# Nanobody recognition of a putative Clostridium phage transglycosylase

The target, a putative phage transglycosylase from Clostridium or possibly one domain of it, has this sequence: MVSCNKCNKDFEIQIKTKYYYGIEVQYFICPHCNEKYTYAVIDDYIREKRKELNNIKEKIKQCTKEKQVNKLINEQRKIIRNMKQYSDDYVKRLELGTQ

The starting binder, a nanobody of 126 residues, has this sequence: EVQLVESGGGLVQAGDSLRLSCTASGRTLLIYDTAWFRQAPGKEREFVSVINRLLGTTDYADSVRGRFSISADSAKNTVYLQMNSLKPEDTAVYYCAVSDEVLLGPLSLAELYSHWGQGTQVTVSS

Structure prediction before any mutation:
């Protein structure tokens, strides 16, 4: 349950997806005023980083040394931080480009 | 596989505090986002709070912001929900949930979480 920033009415989010040449744009629409809210962009960069995180996860499962596990966890933190920033920046560029 | 157990619920008076715990079994170092949801009788499940275990970033539903605090203990595979200044409208079954993927979108969507606990009852009397 969220409140629409434009009309201030409450609604339940229903995720919608639109695809452009390997780019997945995830958004939802306020059912009261039809305002569109884009919240994530998933492209080849994001998909590759998700694969990289899964590979690190598998290495951690096989690792018995604490120092090596901590190094792998720190690598994951860096990747996750960069992915979140990248997606947020991309969403902002899409919003500006449509105005 | 990840299994989640909530604890710490109970019957309290308005204005009291409670601390809920969500303990995961298995190799939980790999869980990214852990959230609390709640469901009152006859109502839909609603988002309460979320923490990213690796980054430490948090978010809250507006109805609990300033009263509830989420935290994680990296050594104990446990996420806590500290609930202060409890109100009768906080009465619900509280569930913890985790994601098996890094979440980029609205973390308040229950559909994004793949593993759920069985819940713990919180009852706040006036």
């Amino acid at each position: 349950m969220v409140s629409c920033n434009k009309c201030n009415k409450d609604f339940e989010i229903q995720i919608k997806t639109k695809y452009y040449y390997g780019i997945e744009v995830q958004y939802f629409i306020c059912p009261h005023c039809n305002e569109k809210y884009t919240y994530a962009v998933i492209d080849d960069y994001i998909r590759e980083k998700r694969k990289e995180l899964n590979n690190i996860k598998e290495k951690i499962k096989q690792c018995t040394k604490e120092k090596q596990v901590n190094k792998l966890i720190n690598e994951q933190r860096k990747i996750i931080r960069n992915m979140k920033q990248y997606s947020d920046d991309y969403v902002k560029r899409l919003e500006l480009g449509t105005q | 596989e990840v299994q989640l157990v909530e604890s710490g619920g109970g019957l309290v008076q308005a204005g009291d505090s409670l601390r809920l715990s969500c303990t995961a079994s298995g190799r939980t170092l790999l869980i990214y986002d852990t959230a609390w949801f709640r469901q009152a009788p006859g109502k839909e499940r609603e988002f309460v709070s979320v923490i990213n275990r690796l980054l430490g970033t948090t978010d809250y539903a507006d109805s609990v912001r300033g009263r509830f605090s989420i935290s994680a203990d990296s050594a104990k595979n446990t996420v806590y929900l500290q609930m202060n200044s409890l109100k009768p409208e906080d009465t619900a079954v509280y569930y913890c949930a985790v994601s098996d993927e890094v979440l980029l979108g609205p973390l308040s969507l229950a559909e994004l979480y793949s593993h759920w606990g069985q819940g713990t009852q919180v009852t706040v009397s006036s």

The site comprises a helical face drawn from target residues 46 to 88, a strand running from Tyr39 to Ile42, and nearby residues including a loop from Glu12 to Ile15. Numbering is sequential along each chain and follows no antibody scheme. All structures and outcomes here are computed, with each mutation's effect inferred from how a model judges the predicted interface.

Mutations are always in the nanobody, and each variant is compared with the working design, the best so far. Initially this is the starting sequence, which the model cannot place on the target with confidence.

## The CDR3 and CDR1 loops

Changing Val102 to Trp in CDR3 makes the nanobody less likely to bind, by the model. A small branched side chain gives way to a bulky aromatic one, but neither sequence has a reliable placement, so contacts cannot explain the decline.

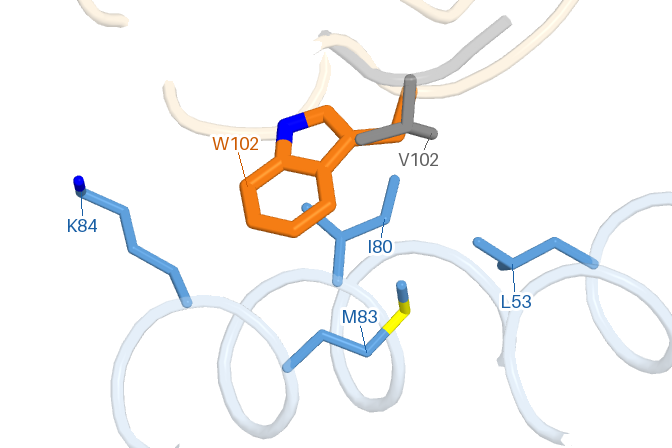
Val102 to Trp near target Leu53, Ile80, Met83 and Lys84, with the old side chain gray, the new one orange and target residues blue. Each close-up shows one of several predicted models, with close polar atoms joined by dashes; the text goes by what most predictions agree on, which may be fewer bonds.

Leu104 to Gly, in the same loop, also lowers the modelled likelihood of binding. Glycine removes a hydrophobic side chain and loosens the backbone. Either could matter, but the complex remains too uncertain to say.

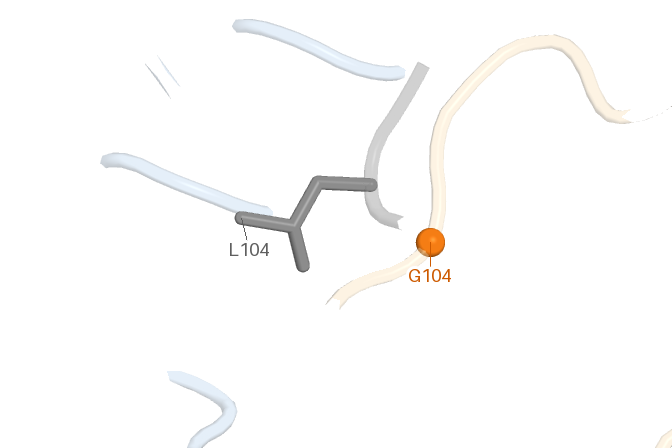
Leu104 to Gly, with the old binder laid onto the new pose and no target residue close enough to draw.

With Pro106 to Glu, the model again finds binding less likely. A rigid ring in CDR3 becomes a flexible, charged side chain, with no dependable contacts before or after. The starting sequence remains the working design.

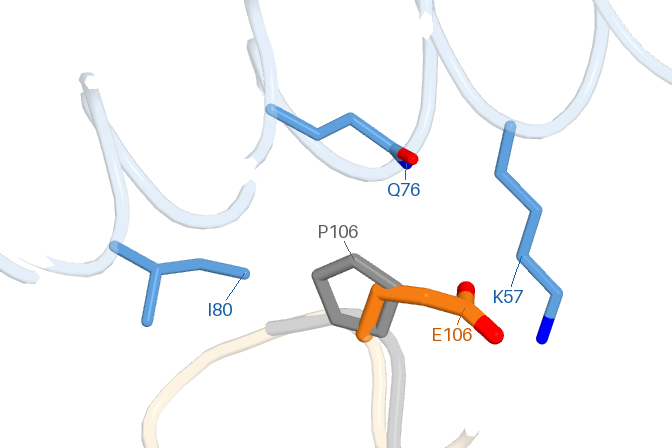
Pro106 to Glu near target Lys57, Gln76 and Ile80, with the old binder laid onto the new pose.

The CDR1 variant Leu30 to Gln is more likely to bind, by the model, and becomes the working design. The nanobody now takes up a defined position, with Gln30 resting against target Lys57. A polar amide plausibly suits a lysine neighbour, although this contact hardly explains why the whole complex settles.

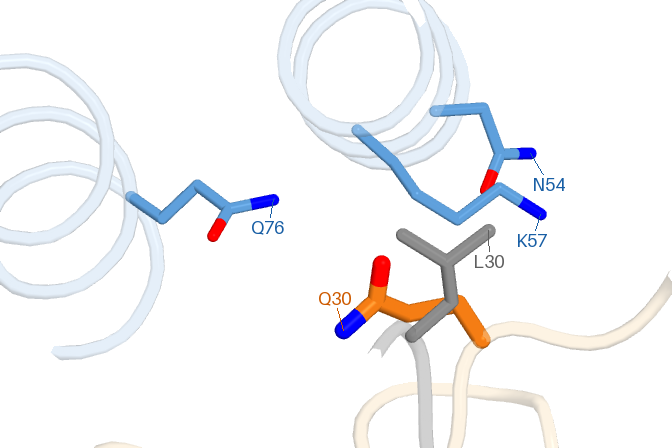
Leu30 to Gln near target Asn54, Lys57 and Gln76, with the old binder laid onto the new pose.

## The helical face and the Tyr39 strand

Combining Tyr32 to Leu, Leu54 to Thr and Val102 to Leu makes binding far less likely in the model. The original residues, one from each CDR, converge on target Ile80. Tyr32 also covers target Leu53, Leu54 meets Gln76 and Arg77, and Val102 reaches Met83 and Arg50. The variant has no reliable placement, perhaps because this shared patch is reshaped, but no single mutation can be blamed.

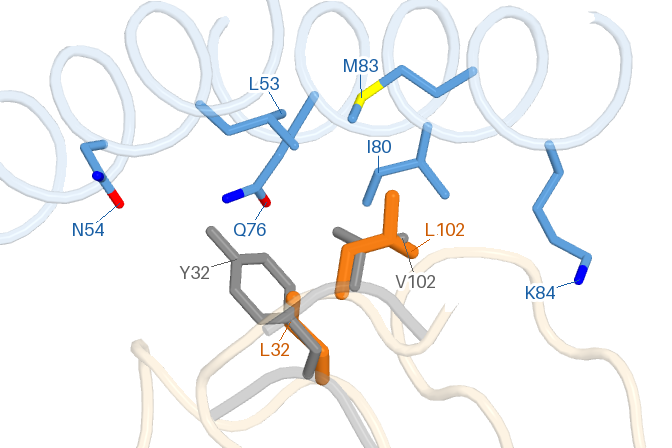
Val102 to Leu and Tyr32 to Leu, with target Leu53, Asn54, Gln76, Ile80, Met83 and Lys84.

Leu112 to Ile raises the modelled likelihood of binding and is carried forward. At this CDR3 position, leucine only grazes target Tyr39, whereas isoleucine packs against it. The two are equal in size, so branching closer to the backbone probably presents a better surface to the aromatic ring.

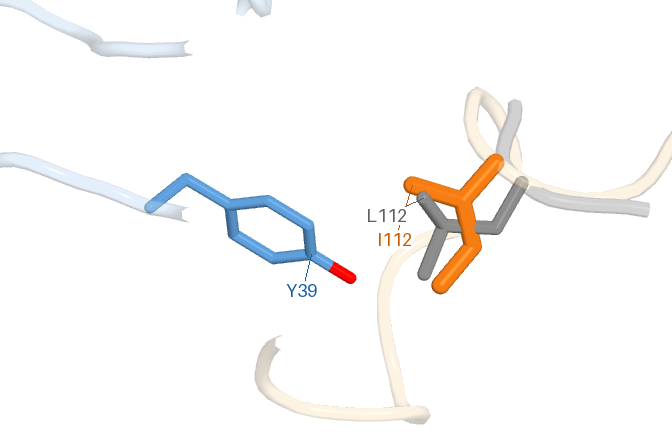
Leu112 to Ile beside target Tyr39.

A variant with Leu29 to Phe, Tyr32 to Ser and Leu104 to Phe is much less likely to bind, by the model. Leu29 only brushes target Lys57, but Tyr32 covers Leu53 and Ile80, and Leu104 nestles among the target's Ile46, Met83, Lys84 and Ser87. Removing the tyrosine ring and crowding that pocket could each explain why the complex becomes uncertain.

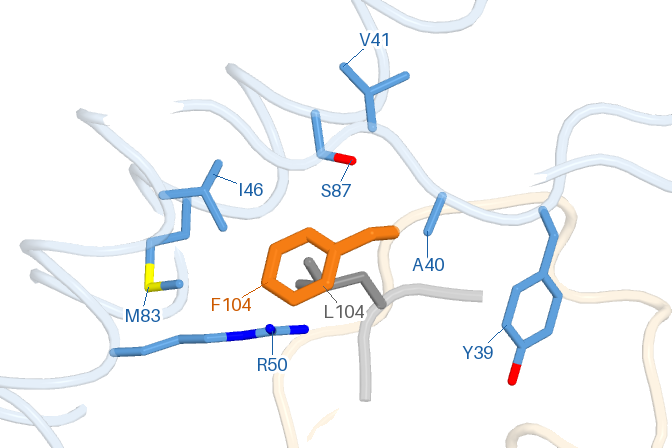
Leu104 to Phe among target Tyr39, Ala40, Val41, Ile46, Arg50, Met83 and Ser87.

Pro106 to Gly alone leaves the nanobody far less likely to bind, according to the model. The proline lies against target Tyr39 and makes a backbone hydrogen bond to it, while the variant cannot be placed reliably. Glycine could in principle keep that bond, which suggests that the ring matters for its packing, its restraint of CDR3, or both.

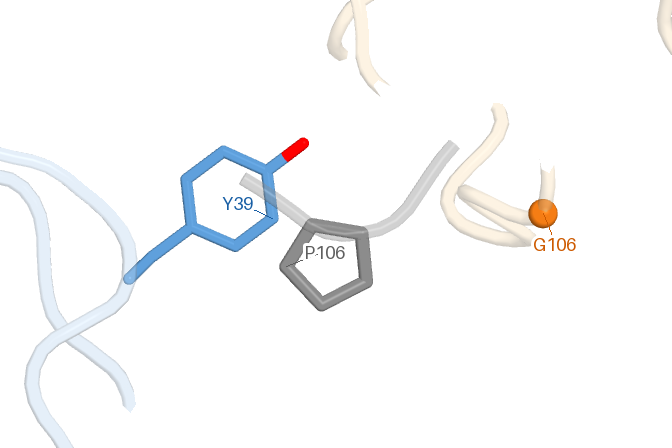
Pro106 to Gly beside target Tyr39, with the variant laid onto the earlier pose.

## CDR2 and the CDR3 contacts

Together, Leu54 to Tyr and Leu103 to Val make binding more likely, by the model, and both enter the working design. In CDR2, Tyr54 keeps leucine's contacts with target Gln76 and Ile80 and the backbone hydrogen bond to Arg77, and adds packing on Ile73 and Arg77. Val103 preserves a backbone hydrogen bond to target Lys84, which nanobody Leu55 now also touches.

Wider coverage of the helix may account for the gain, though neither mutation is tested alone. It comes despite lost contacts between nanobody Gln30, Glu111 and Ile112 and target Lys57, Ile15 and Tyr39, respectively.

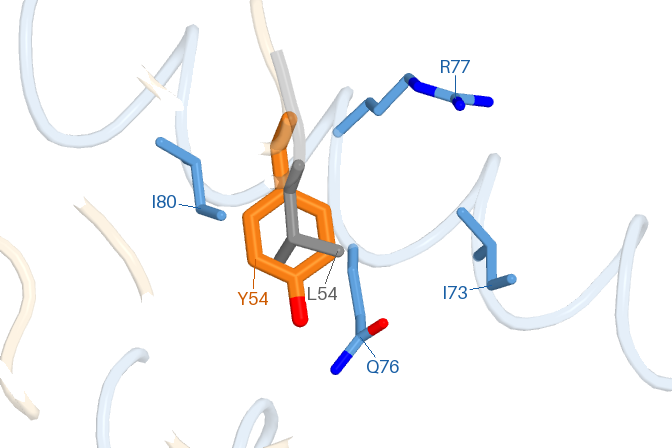
Leu54 to Tyr against target Ile73, Gln76, Arg77 and Ile80.

The model rates the combination of Tyr54 to Lys, Val103 to Tyr and Pro106 to Val as far less likely to bind. No defined complex remains. Lysine replaces a broad ring with a positive charge near target Arg77, tyrosine adds bulk near target Lys84, and valine removes the proline ring from Tyr39. Any of these could contribute.

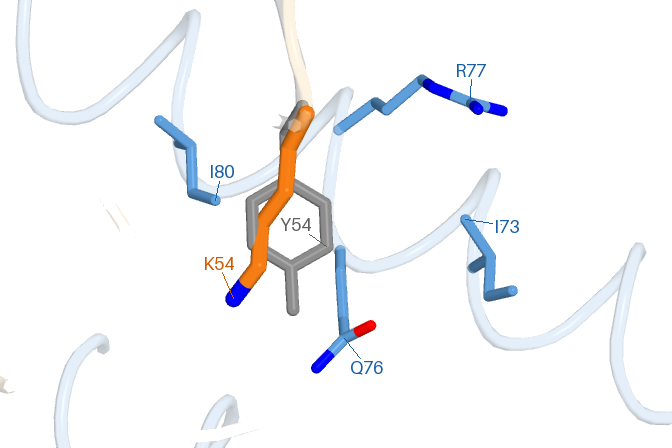
Tyr54 to Lys near target Ile73, Gln76, Arg77 and Ile80, with the variant laid onto the earlier pose.

Val102 to Asp sharply reduces the modelled likelihood of binding. The backbone hydrogen bond to target Arg50 survives, but packing on Ile80 and Met83 disappears, and neighbouring nanobody Glu101 loses its packing and salt bridge with Arg50. A new contact between nanobody Tyr32 and target Lys57 does not compensate. A carboxylate is probably costly against this hydrophobic patch, even with basic residues nearby.

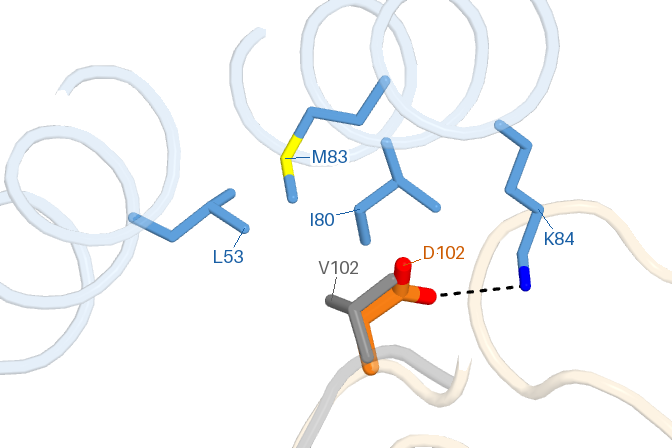
Val102 to Asp among target Leu53, Ile80, Met83 and Lys84.

With Arg27 to Gln, Gln30 to Leu and Leu109 to Ala, the nanobody is more likely to bind, by the model, and this becomes the working design. Position 27 makes no lasting contact, and position 30 only skims target Lys57 with either residue, so the earlier glutamine proves dispensable here. Ala109 keeps target Ile13 but gives up Ile15 and Tyr39.

Elsewhere, nanobody Pro106 gains target Ile13, Tyr32 gains Lys57, and Glu111 recovers its hydrogen bond to the Ile15 backbone. The smaller alanine may let CDR3 settle closer, but the three effects cannot be separated.

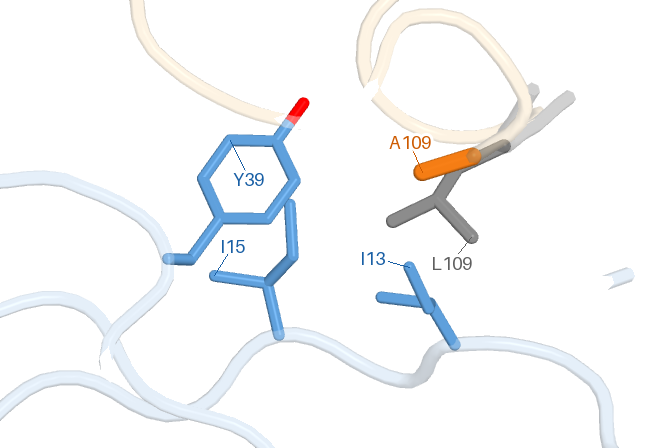
Leu109 to Ala beside target Ile13, Ile15 and Tyr39.

## The Leu104 pocket and its surroundings

Pairing Leu104 to Tyr with Ile112 to Tyr makes binding much less likely in the model. Leu104 fills the pocket formed by target Ile46, Met83, Lys84 and Ser87, and Ile112 is again resting on Tyr39. Either aromatic replacement may be too large, and the variant has no dependable placement.

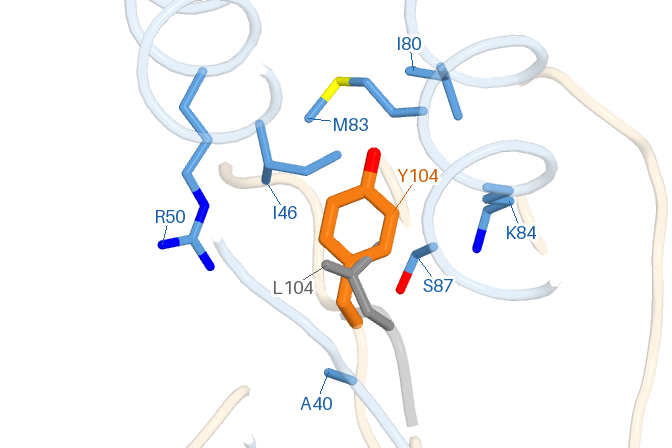
Leu104 to Tyr among target Ala40, Ile46, Arg50, Ile80, Met83, Lys84 and Ser87.

Leu104 to Asn, Glu111 to Asp and Ile112 to Leu together bring a steep fall in the modelled likelihood of binding. The complex becomes uncertain. Asparagine is polar for a pocket lined by target Ile46 and Met83, aspartate may be too short to reach the Ile15 backbone, and leucine undoes the earlier improvement at Tyr39.

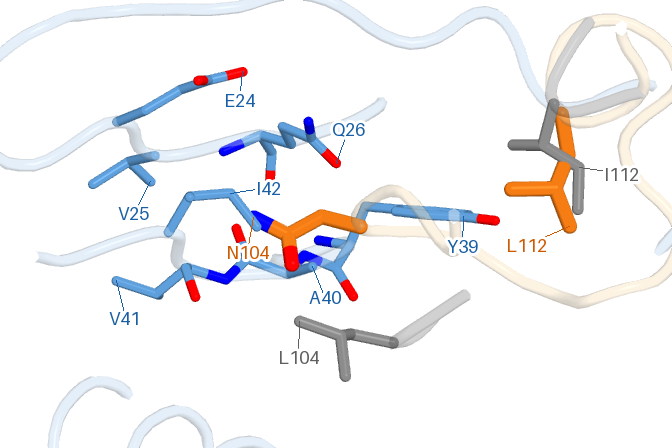
Leu104 to Asn and Ile112 to Leu, laid onto the earlier pose, with target Glu24 to Gln26 and Tyr39 to Ile42.

A variant carrying Glu101 to Gln, Leu104 to Ile and Gly105 to Pro is also far less likely to bind, by the model. Glutamine cannot form the salt bridge with target Arg50, and isoleucine alters the shape offered to the pocket. Proline constrains the loop where glycine passes lightly over target Tyr39 and Ala40. Which change unsettles the complex is unresolved.

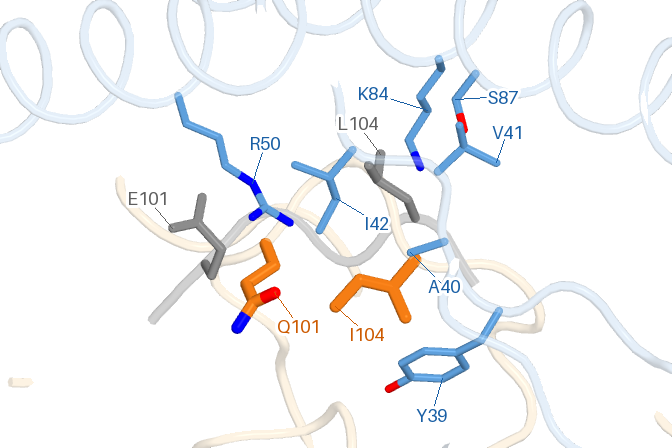
Leu104 to Ile and Glu101 to Gln, with target Tyr39 to Ile42, Arg50, Lys84 and Ser87.

For Leu55 to Tyr with Leu104 to Thr, the model finds binding far less likely and gives no reliable placement. In CDR2, Leu55 lies among target Arg77, Ile80, Arg81 and Lys84, where a ring may not fit. Threonine, shorter and more polar than leucine, may underfill the pocket at position 104.

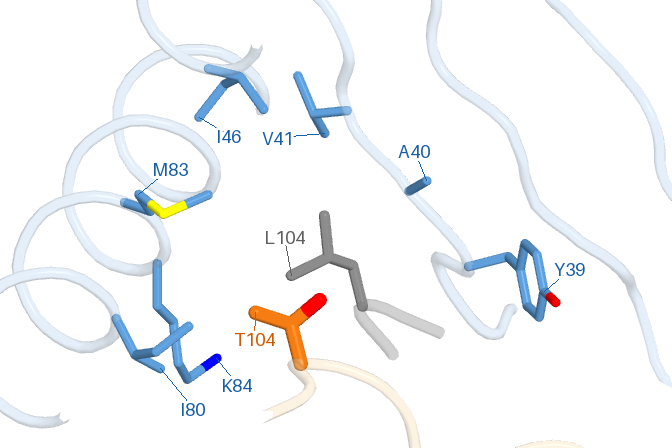
Leu104 to Thr among target Tyr39, Ala40, Val41, Ile46, Ile80, Met83 and Lys84.

Tyr54 to Leu, Val102 to Leu and Glu111 to Ser yield a nanobody much less likely to bind, by the model. It keeps a defined position, but Leu54 no longer reaches target Ile73, and Ser111 loses the hydrogen bond to Ile15, only skirting that residue and Glu12. Leu102 gains target Leu53 while nanobody Tyr32 loses it, which suggests competition for space.

Tyr32 also loses its hydrogen bond to target Lys57, and nanobody Glu101 its packing on Arg50. New contacts from nanobody Leu30 to target Lys57 and from framework Glu44 to target Met1 do not offset these losses.

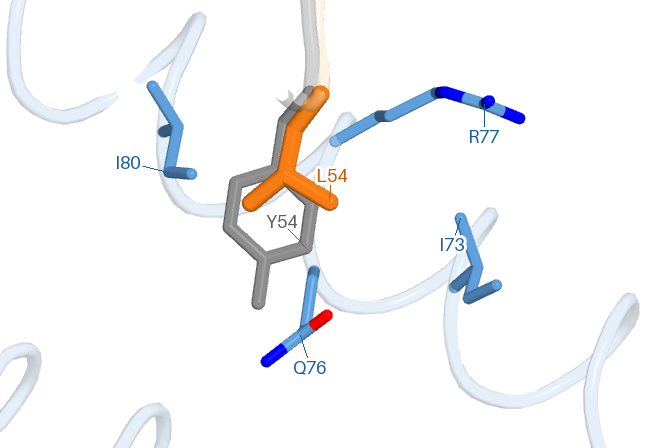
Tyr54 to Leu against target Ile73, Gln76, Arg77 and Ile80.

Combining Tyr32 to Pro, Asp100 to Glu and Leu104 to Phe greatly lowers the modelled likelihood of binding. Asp100 has no persistent target contact, so the other mutations are likelier causes of the uncertain complex. Proline cannot reproduce tyrosine's coverage of target Leu53, Lys57 and Ile80 or its hydrogen bond to Lys57, and phenylalanine may overfill the pocket.

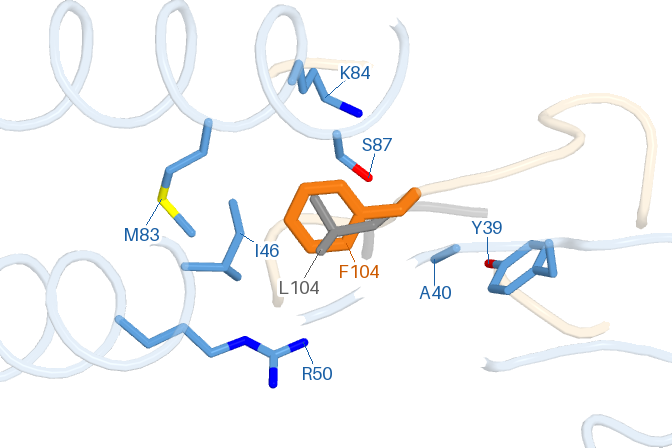
Leu104 to Phe among target Tyr39, Ala40, Ile46, Arg50, Met83, Lys84 and Ser87.

## The assembled interface

The best design differs from the start by Arg27 to Gln, Leu54 to Tyr, Leu103 to Val, Leu109 to Ala and Leu112 to Ile. It has a confidently predicted interface and is far more likely to bind than the start, by the model.

Its sequence is: EVQLVESGGGLVQAGDSLRLSCTASGQTLLIYDTAWFRQAPGKEREFVSVINRYLGTTDYADSVRGRFSISADSAKNTVYLQMNSLKPEDTAVYYCAVSDEVVLGPLSAAEIYSHWGQGTQVTVSS

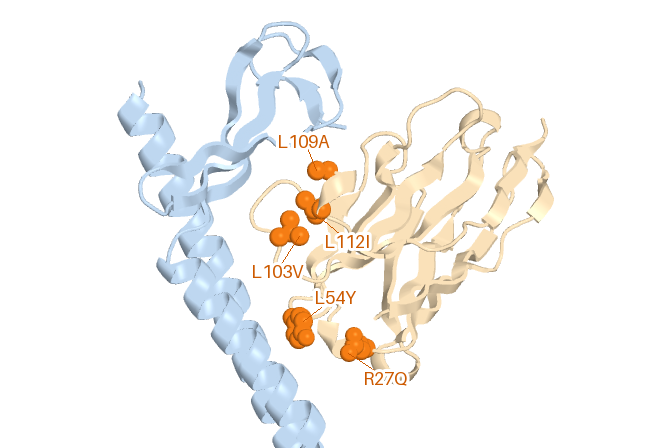
The whole complex, with the target pale blue, the nanobody pale orange and side chains that differ from the start as orange spheres.

On the helical face, the predictions favor nonpolar packing around target Ile80, supplied by nanobody Tyr32, a broad ring at 54, Leu55 and a small hydrophobic residue at 102. Leu29 extends this surface to target Ile60 and Lys61. Leucine at 104 suits the pocket beside target Ile46 and Met83; every replacement accompanies a decline, although only glycine is tested alone.

Along the target's Tyr39 strand and Ile13 loop, the predictions favor proline at nanobody position 106 and isoleucine at 112, with room for alanine at 109. Polar contacts complete the interface: an acid at 101 pairs with target Arg50, Glu111 reaches the Ile15 backbone, and the backbone at 54, 103 and 106 bonds to target Arg77, Lys84 and Tyr39.

The predictions argue most directly against an acid at 102 and glycine at 106. With less certainty, they also discourage bulkier or polar residues at 104, loss of the tyrosine at 32 or 54, and shortening Glu111.